Scientist: The target is a putative FlgJ-like protein from Legionella: MNTGCNSITPHPQLLEVLFACRQRSARVFNDVLGLHDVDHLAIGFVSPQQQLLILSSTPALEFNLFSRHLWRFDQSYSLTWITKQGFAGWQSLYHPACYHELFYYKQLKTHYRRGHSLAVANKHQPLVFSYASHKDTETGDISRDLGKMGYYCAQLLQPLVEPLGF

The starting minibinder is: MRRFRRRGGRVLTLRTVQRMRRNFVAAVPDPEIIREVDERLASGEDPFDVFLDGIEEYIESLR

Folding the sequences together gives this model.
Amino acid sequence: MNTGCNSITPHPQLLEVLFACRQRSARVFNDVLGLHDVDHLAIGFVSPQQQLLILSSTPALEFNLFSRHLWRFDQSYSLTWITKQGFAGWQSLYHPACYHELFYYKQLKTHYRRGHSLAVANKHQPLVFSYASHKDTETGDISRDLGKMGYYCAQLLQPLVEPLGF
Amino acid sequence: MRRFRRRGGRVLTLRTVQRMRRNFVAAVPDPEIIREVDERLASGEDPFDVFLDGIEEYIESLR
Repeated sequence: MNTGCNSITPHPQLLEVLFACRQRSARVFNDVLGLHDVDHLAIGFVSPQQQLLILSSTPALEFNLFSRHLWRFDQSYSLTWITKQGFAGWQSLYHPACYHELFYYKQLKTHYRRGHSLAVANKHQPLVFSYASHKDTETGDISRDLGKMGYYCAQLLQPLVEPLGF
Repeated sequence: MRRFRRRGGRVLTLRTVQRMRRNFVAAVPDPEIIREVDERLASGEDPFDVFLDGIEEYIESLR
């Protein structure tokens, strides 16, 4: 559970940015969507003050998580998991206390059959990439390619979040 | 149509690479870097590697 002084906090404008930047970010996400059956990609940027901003190809997904405070039960937004720079399926990252709610808003409501999160660093900035597919496909030996897709988008989208301190 | 790389459902087509290039040029307005990127793309290198290397080179050039 992501609570208190040792966790990432949403930037005050997180919900606003999800939709305000949708069209500009979609131009970049559209370059990679479809590769490896990926239907959804979101980039989480972590500031030096441990604040989070997200740019997403499906902003309603993250809007539901953050406006309903469900993100606190999603380990993909925990500082501990992000600093380990891991790669994991979404269901393994859902805290049991809110498993069914997270599964509903991230997978059932969206029709995403599979999701994965990848935590990386861009120089000194922690990043979390979130991928999903409408298909129930294997993600075996594709984590490197997913990483390249995420880095590509993050680099091109960085200017959108820099004015906010990211 | 030249195909660069695929895995899974969608083929990375020349049209897709041209869209990536448009986004790249908007972010990296440096004629020498763009020329190098175009040469590497024409040689058949992986577009993700080519564009990521170009972005890194541009960022380094601003230091």

Every structure and effect here comes from computation rather than measurement.

Would N23Y, in the binder's first helix, be worth keeping?

Colleague: No, predicted binding falls sharply. Asn23 hydrogen-bonds to the target's Asp31 and the backbone of Arg27, and the mutant cannot be placed reliably. A bulky ring probably cannot reproduce the small amide's bonds.

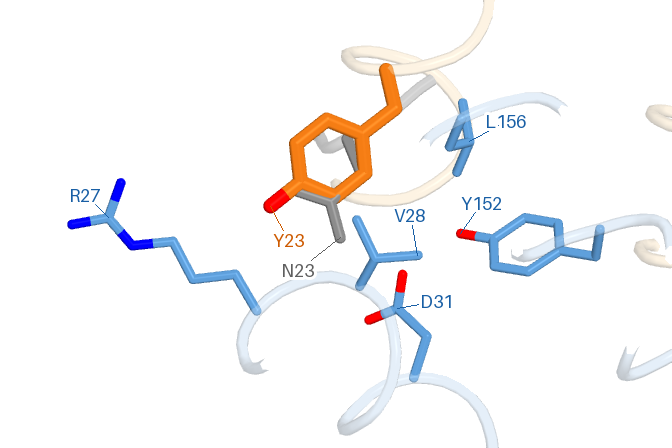
N23Y near target Arg27, Asp31 and Tyr152, with the old side chain gray, the new one orange and target residues blue. Dashes in these pictures mark polar contacts in a single prediction; some don't hold up in repeat predictions, and the text doesn't count them.

Scientist: If we introduce R10N, in the early loop, should we expect improvement?

Colleague: No, expect no meaningful change. Arg10 hydrogen-bonds to the target's backbone at Asp31, Leu33 and Gly34, while asparagine rests against Leu35 instead. Those bonds appear dispensable.

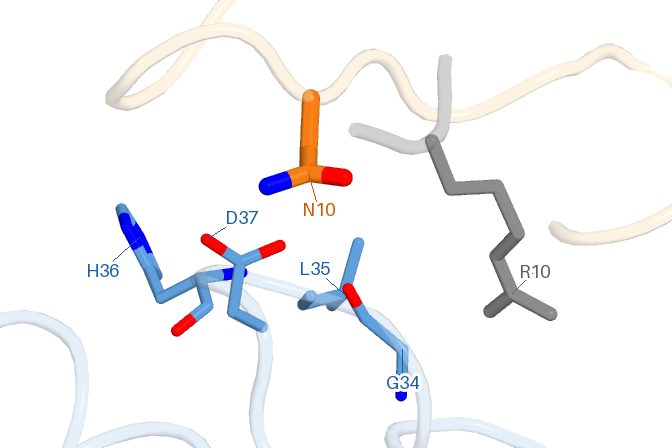
R10N near target Gly34 and Leu35, with the old binder laid onto the new pose.

Scientist: Is R19E, in helix 1, bad news for binding?

Colleague: Neither good nor bad, by prediction. Arg19 forms a salt bridge with the target's Asp31 and bonds to the Asn30 backbone, whereas glutamate only grazes Asp31. Tolerating a charge reversal suggests the bridge contributes little.

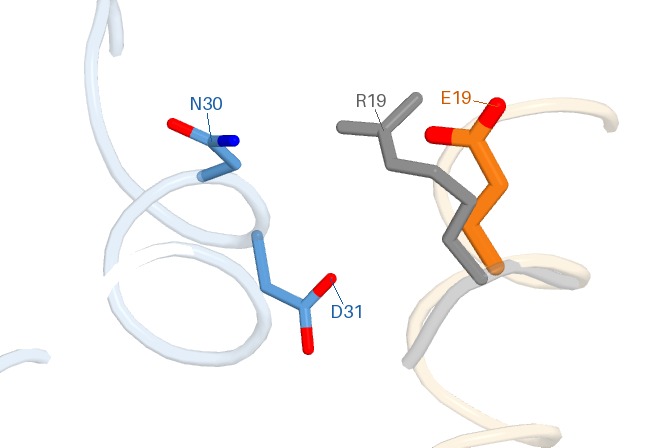
R19E beside target Asn30 and Asp31.

Scientist: What's the likely effect of I55V, in helix 3?

Colleague: Likely a loss in binding. Ile55 lies against the target's Gln155 and Leu156, and the mutant's placement is uncertain. Valine is one carbon shorter and may not reach them as well.

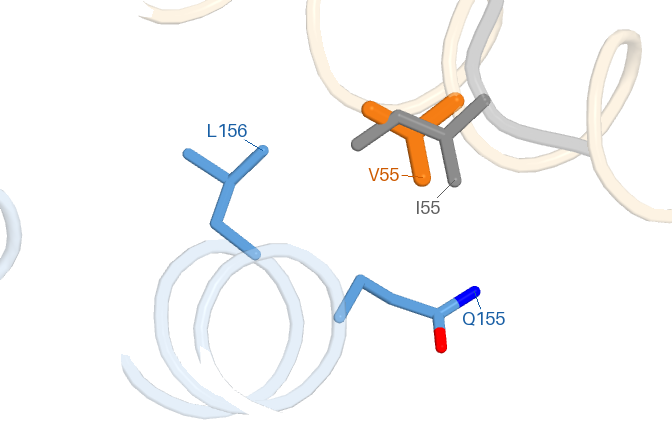
I55V near target Gln155 and Leu156, with the mutant laid onto the earlier pose.

Scientist: Would M20T, in helix 1, be worth adopting?

Colleague: No, predicted binding declines steeply. Met20 nestles against the target's Asp31 and Tyr152; with threonine, no dependable binding arrangement emerges. A short, branched side chain probably cannot fill the space as flexible methionine does.

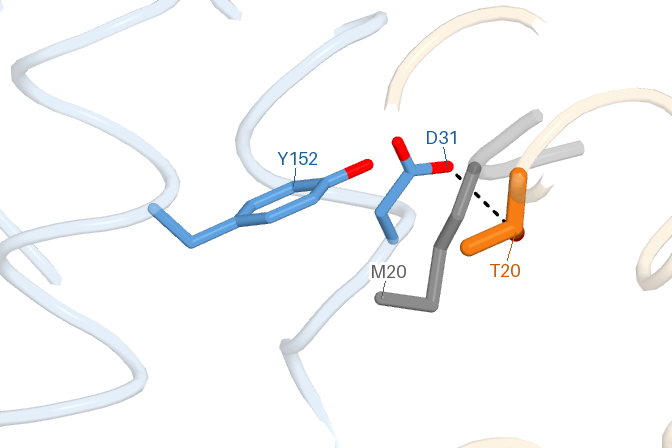
M20T beside target Asp31 and Tyr152.

Scientist: Should we expect D49E, in helix 3, to improve the binder?

Colleague: No, expect a decline. Asp49 forms a salt bridge with the target's Lys148. Glutamate keeps the charge, yet the modelled complex becomes uncertain, so the acid's reach may matter too.

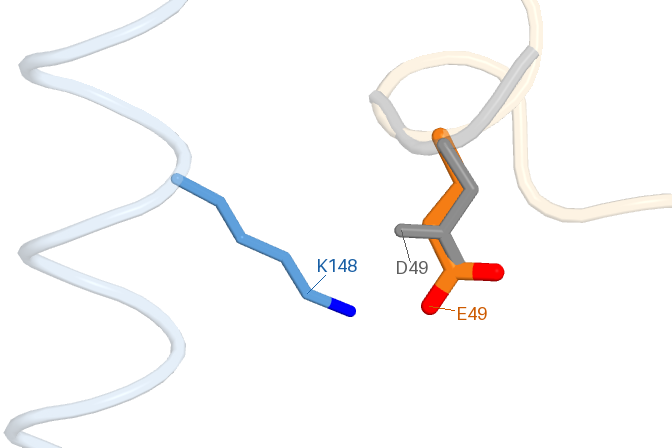
D49E near target Lys148, with the mutant laid onto the earlier pose.

Scientist: Is A27E, in helix 1, bad news?

Colleague: Yes, predicted binding weakens. Ala27 only brushes the target's Leu156. Glutamate presses against it, while the binder's Phe48 loses contact with the target's Lys148. A charge beside a greasy leucine may be a poor match.

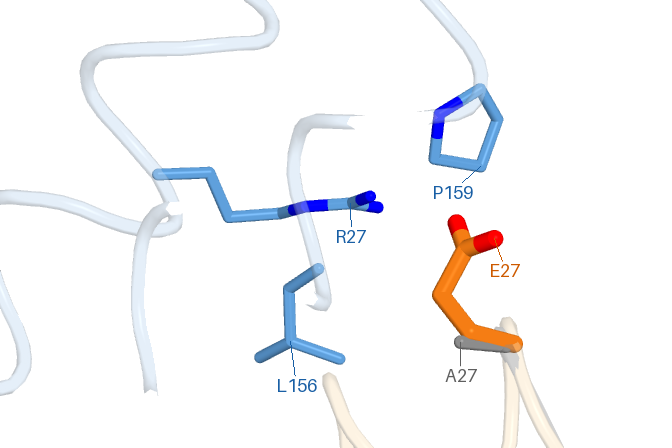
A27E near target Arg27, Leu156 and Pro159.

Scientist: What's the likely effect of M20L?

Colleague: Likely a loss, though smaller than with threonine. Leucine still meets the target's Asp31 and Tyr152 and adds a backbone hydrogen bond to Tyr152, but contacts shift elsewhere, with the binder's Arg10 no longer resting on target Gly34. Both substitutions suggest this spot favors methionine's unbranched shape.

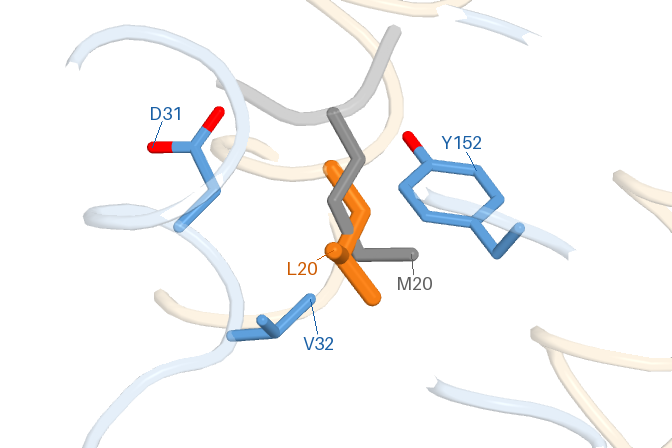
M20L near target Asp31, Val32 and Tyr152.

Scientist: Would L52E, in helix 3, be worth keeping?

Colleague: No, computed binding declines. Leu52 sits against the target's Tyr151, and the mutant finds no convincing pose. Glutamate probably suits that aromatic surface less well than leucine's hydrocarbon does.

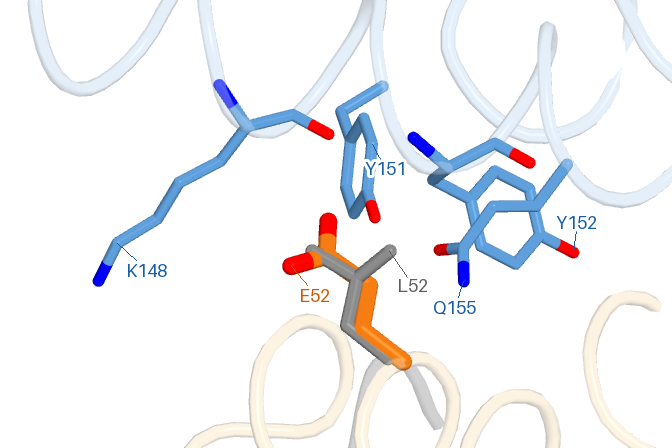
L52E near target Lys148, Tyr151 and Tyr152.

Scientist: If we introduce R22E, in helix 1, should the binder improve?

Colleague: Yes, improvement is expected, and this mutant becomes the working design. Neither Arg22 nor Glu22 touches the target consistently, so contacts don't explain the gain. Removing positive charge from an arginine-rich stretch might help indirectly.

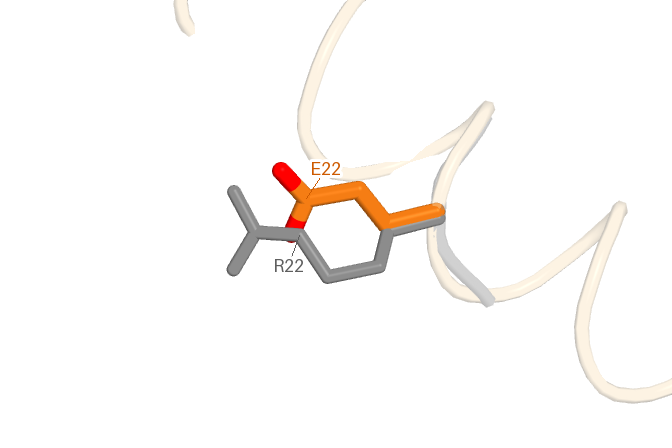
R22E, with no target residue close enough to be drawn.

Scientist: Is R7Y, in the early loop, bad news?

Colleague: No, it's very good news: predicted binding rises greatly, and the mutation joins R22E in the working design. Arg7 touched the target's His36 and Ile142 in the starting design but has no lasting contact once R22E is present. Tyr7 settles against the target's Leu35, His36, Asp145 and Met149 and makes a backbone-to-backbone hydrogen bond with His36. The binder's Gly8 also bonds to His36, and Arg5 gains a salt bridge with target Asp145. The ring plausibly anchors the loop on this partly hydrophobic patch.

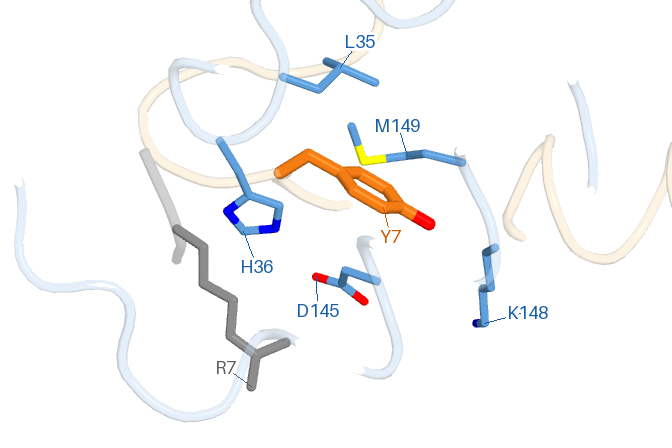
R7Y near target Leu35, His36, Asp145 and Met149, with the old binder laid onto the new pose.

Scientist: What's the likely effect of L12Y, in the same loop?

Colleague: Likely a large loss. Leu12 leans on the target's Leu35, but tyrosine holds no stable contact. The binder's Tyr7 also leaves Leu35, and Arg10 replaces Arg5 in the bridge to target Asp145. The larger ring seems to unsettle the loop.

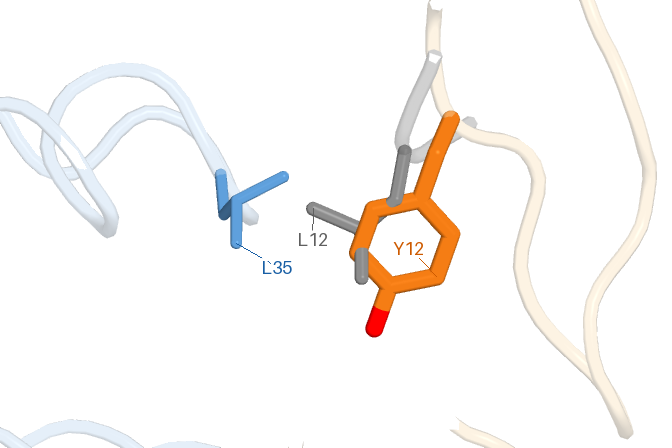
L12Y beside target Leu35.

Scientist: Would A27L be worth adopting?

Colleague: Not especially; predicted binding barely changes, so alanine stays. Leucine makes fuller contact with the target's Leu156, but the binder's Ile55 loses its own, perhaps an even trade. Unlike glutamate, an uncharged hydrocarbon is tolerated here.

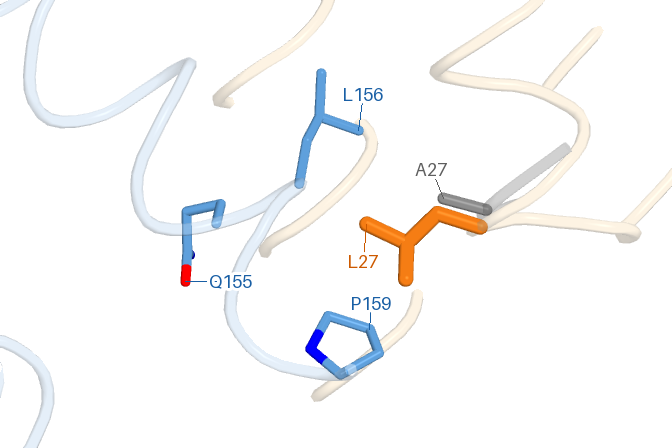
A27L near target Gln155, Leu156 and Pro159.

Scientist: Should we expect I59V, in helix 3, to help?

Colleague: No, expect no real change. Ile59 skims the target's Gln155, and valine skims Lys123 instead. The binder's Asn23 gains a hydrogen bond to target Arg27 without evident benefit. Position 59 seems too peripheral for one carbon to matter.

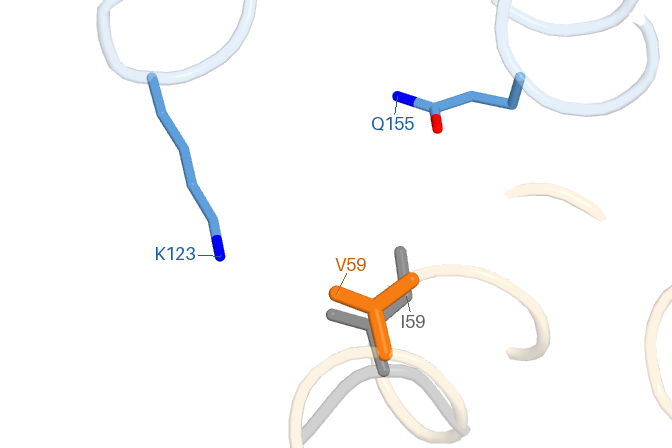
I59V near target Lys123 and Gln155.

Scientist: Is L52F bad news?

Colleague: Yes, very bad news in the prediction. In the working design, Leu52 contacts the target's Tyr151, Tyr152 and Gln155. Phenylalanine lies against Val32, Lys148, Met149 and Tyr152 instead, and the binder's Tyr7 loses target Asp145 and Met149. The ring apparently forces a different fit, for which new hydrogen bonds from the loop don't compensate.

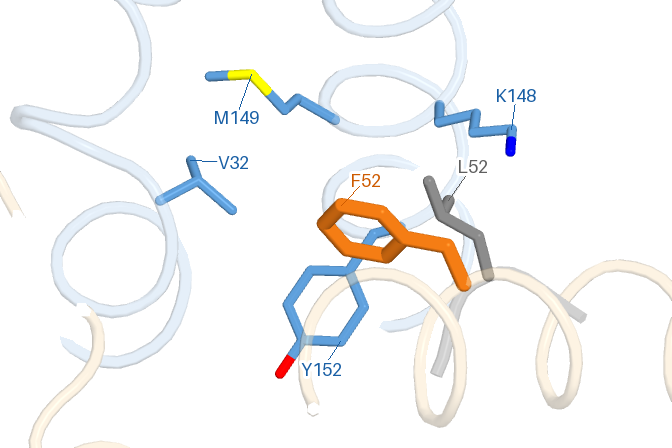
L52F near target Val32, Lys148, Met149 and Tyr152, with the old binder laid onto the new pose.

Scientist: What's the likely effect of R6S, in the early loop?

Colleague: Likely no real change, so it isn't carried forward. Neither arginine nor serine engages the target steadily here, which may explain the tolerance.

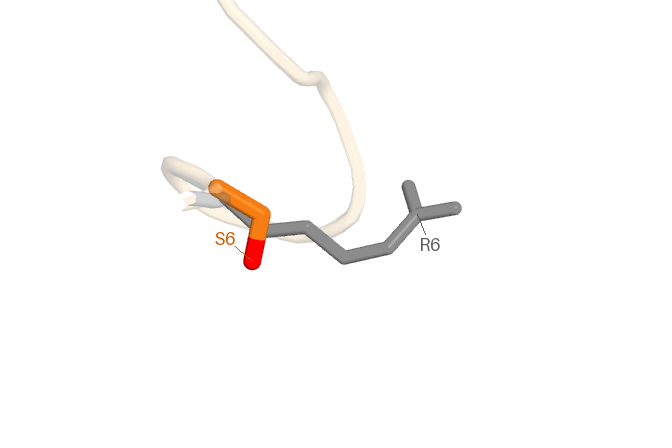
R6S, with no target residue near enough to be shown.

Scientist: Would L52Y be worth keeping?

Colleague: No, predicted binding drops heavily. Tyrosine retains leucine's contacts with the target's Tyr151 and Gln155 but loses Tyr152, and the binder's Glu56 gains a hydrogen bond to Gln155. With glutamate and both aromatics faring worse, the site seems to favor a medium-sized aliphatic side chain.

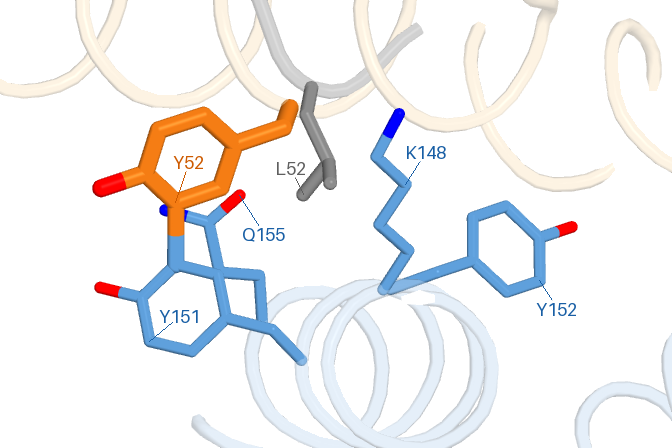
L52Y near target Tyr151, Tyr152 and Gln155.

Scientist: If we introduce D46L, in the loop before helix 3, should we expect improvement?

Colleague: No, expect a steep decline. Asp46 forms a salt bridge with the target's Lys148, while leucine has no persistent contact. The binder's Phe48 also loses Lys148, and Tyr7 loses target Met149, so the bridge may steady the surrounding packing.

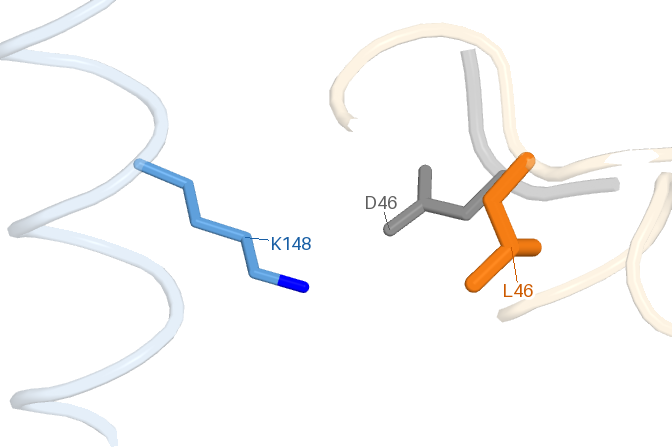
D46L beside target Lys148.

Scientist: Which design is best overall?

Colleague: The one carrying R22E and R7Y, predicted to bind far better than the start, with a confidently modelled interface: MRRFRRYGGRVLTLRTVQRMRENFVAAVPDPEIIREVDERLASGEDPFDVFLDGIEEYIESLR

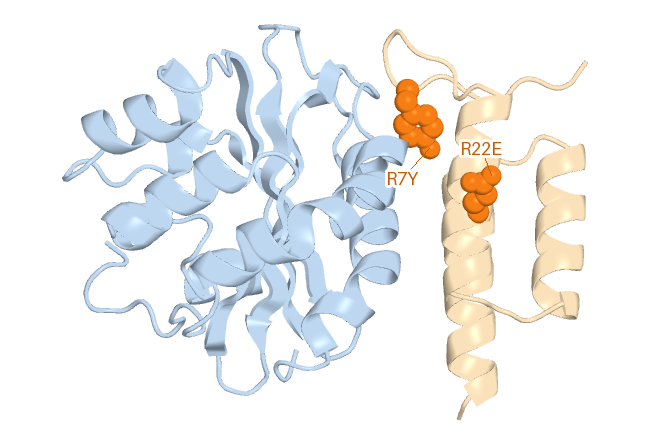
The final complex, with the target pale blue, the binder pale orange and the side chains that differ from the start as orange spheres.

Scientist: What does this target want from a binder?

Colleague: The predictions favor snug packing along its helices: methionine at binder position 20 against target Asp31 and Tyr152, leucine at 52 against Tyr151, Tyr152 and Gln155, and isoleucine at 55 against Gln155 and Leu156. The binder's Phe48 and Phe51 also meet Tyr152, though no mutant tests them. Around the target's Leu35, the predictions favor tyrosine at binder position 7 and leucine at 12.

For polar contacts, they favor asparagine at 23, bonding to target Arg27 and Asp31, and aspartates at 46 and 49, pairing with target Lys148. Glutamate is preferred to arginine at 22, despite lacking a steady contact, while positions 6, 10, 19 and 59 tolerate the changes tried.

They argue against tyrosine at 12 or 23, aromatics at 52, glutamate at 27 or 52, and removing the acid at 46. Even conservative swaps at 20, 49 and 55 cost predicted binding, so length and shape appear to matter as well as chemical class.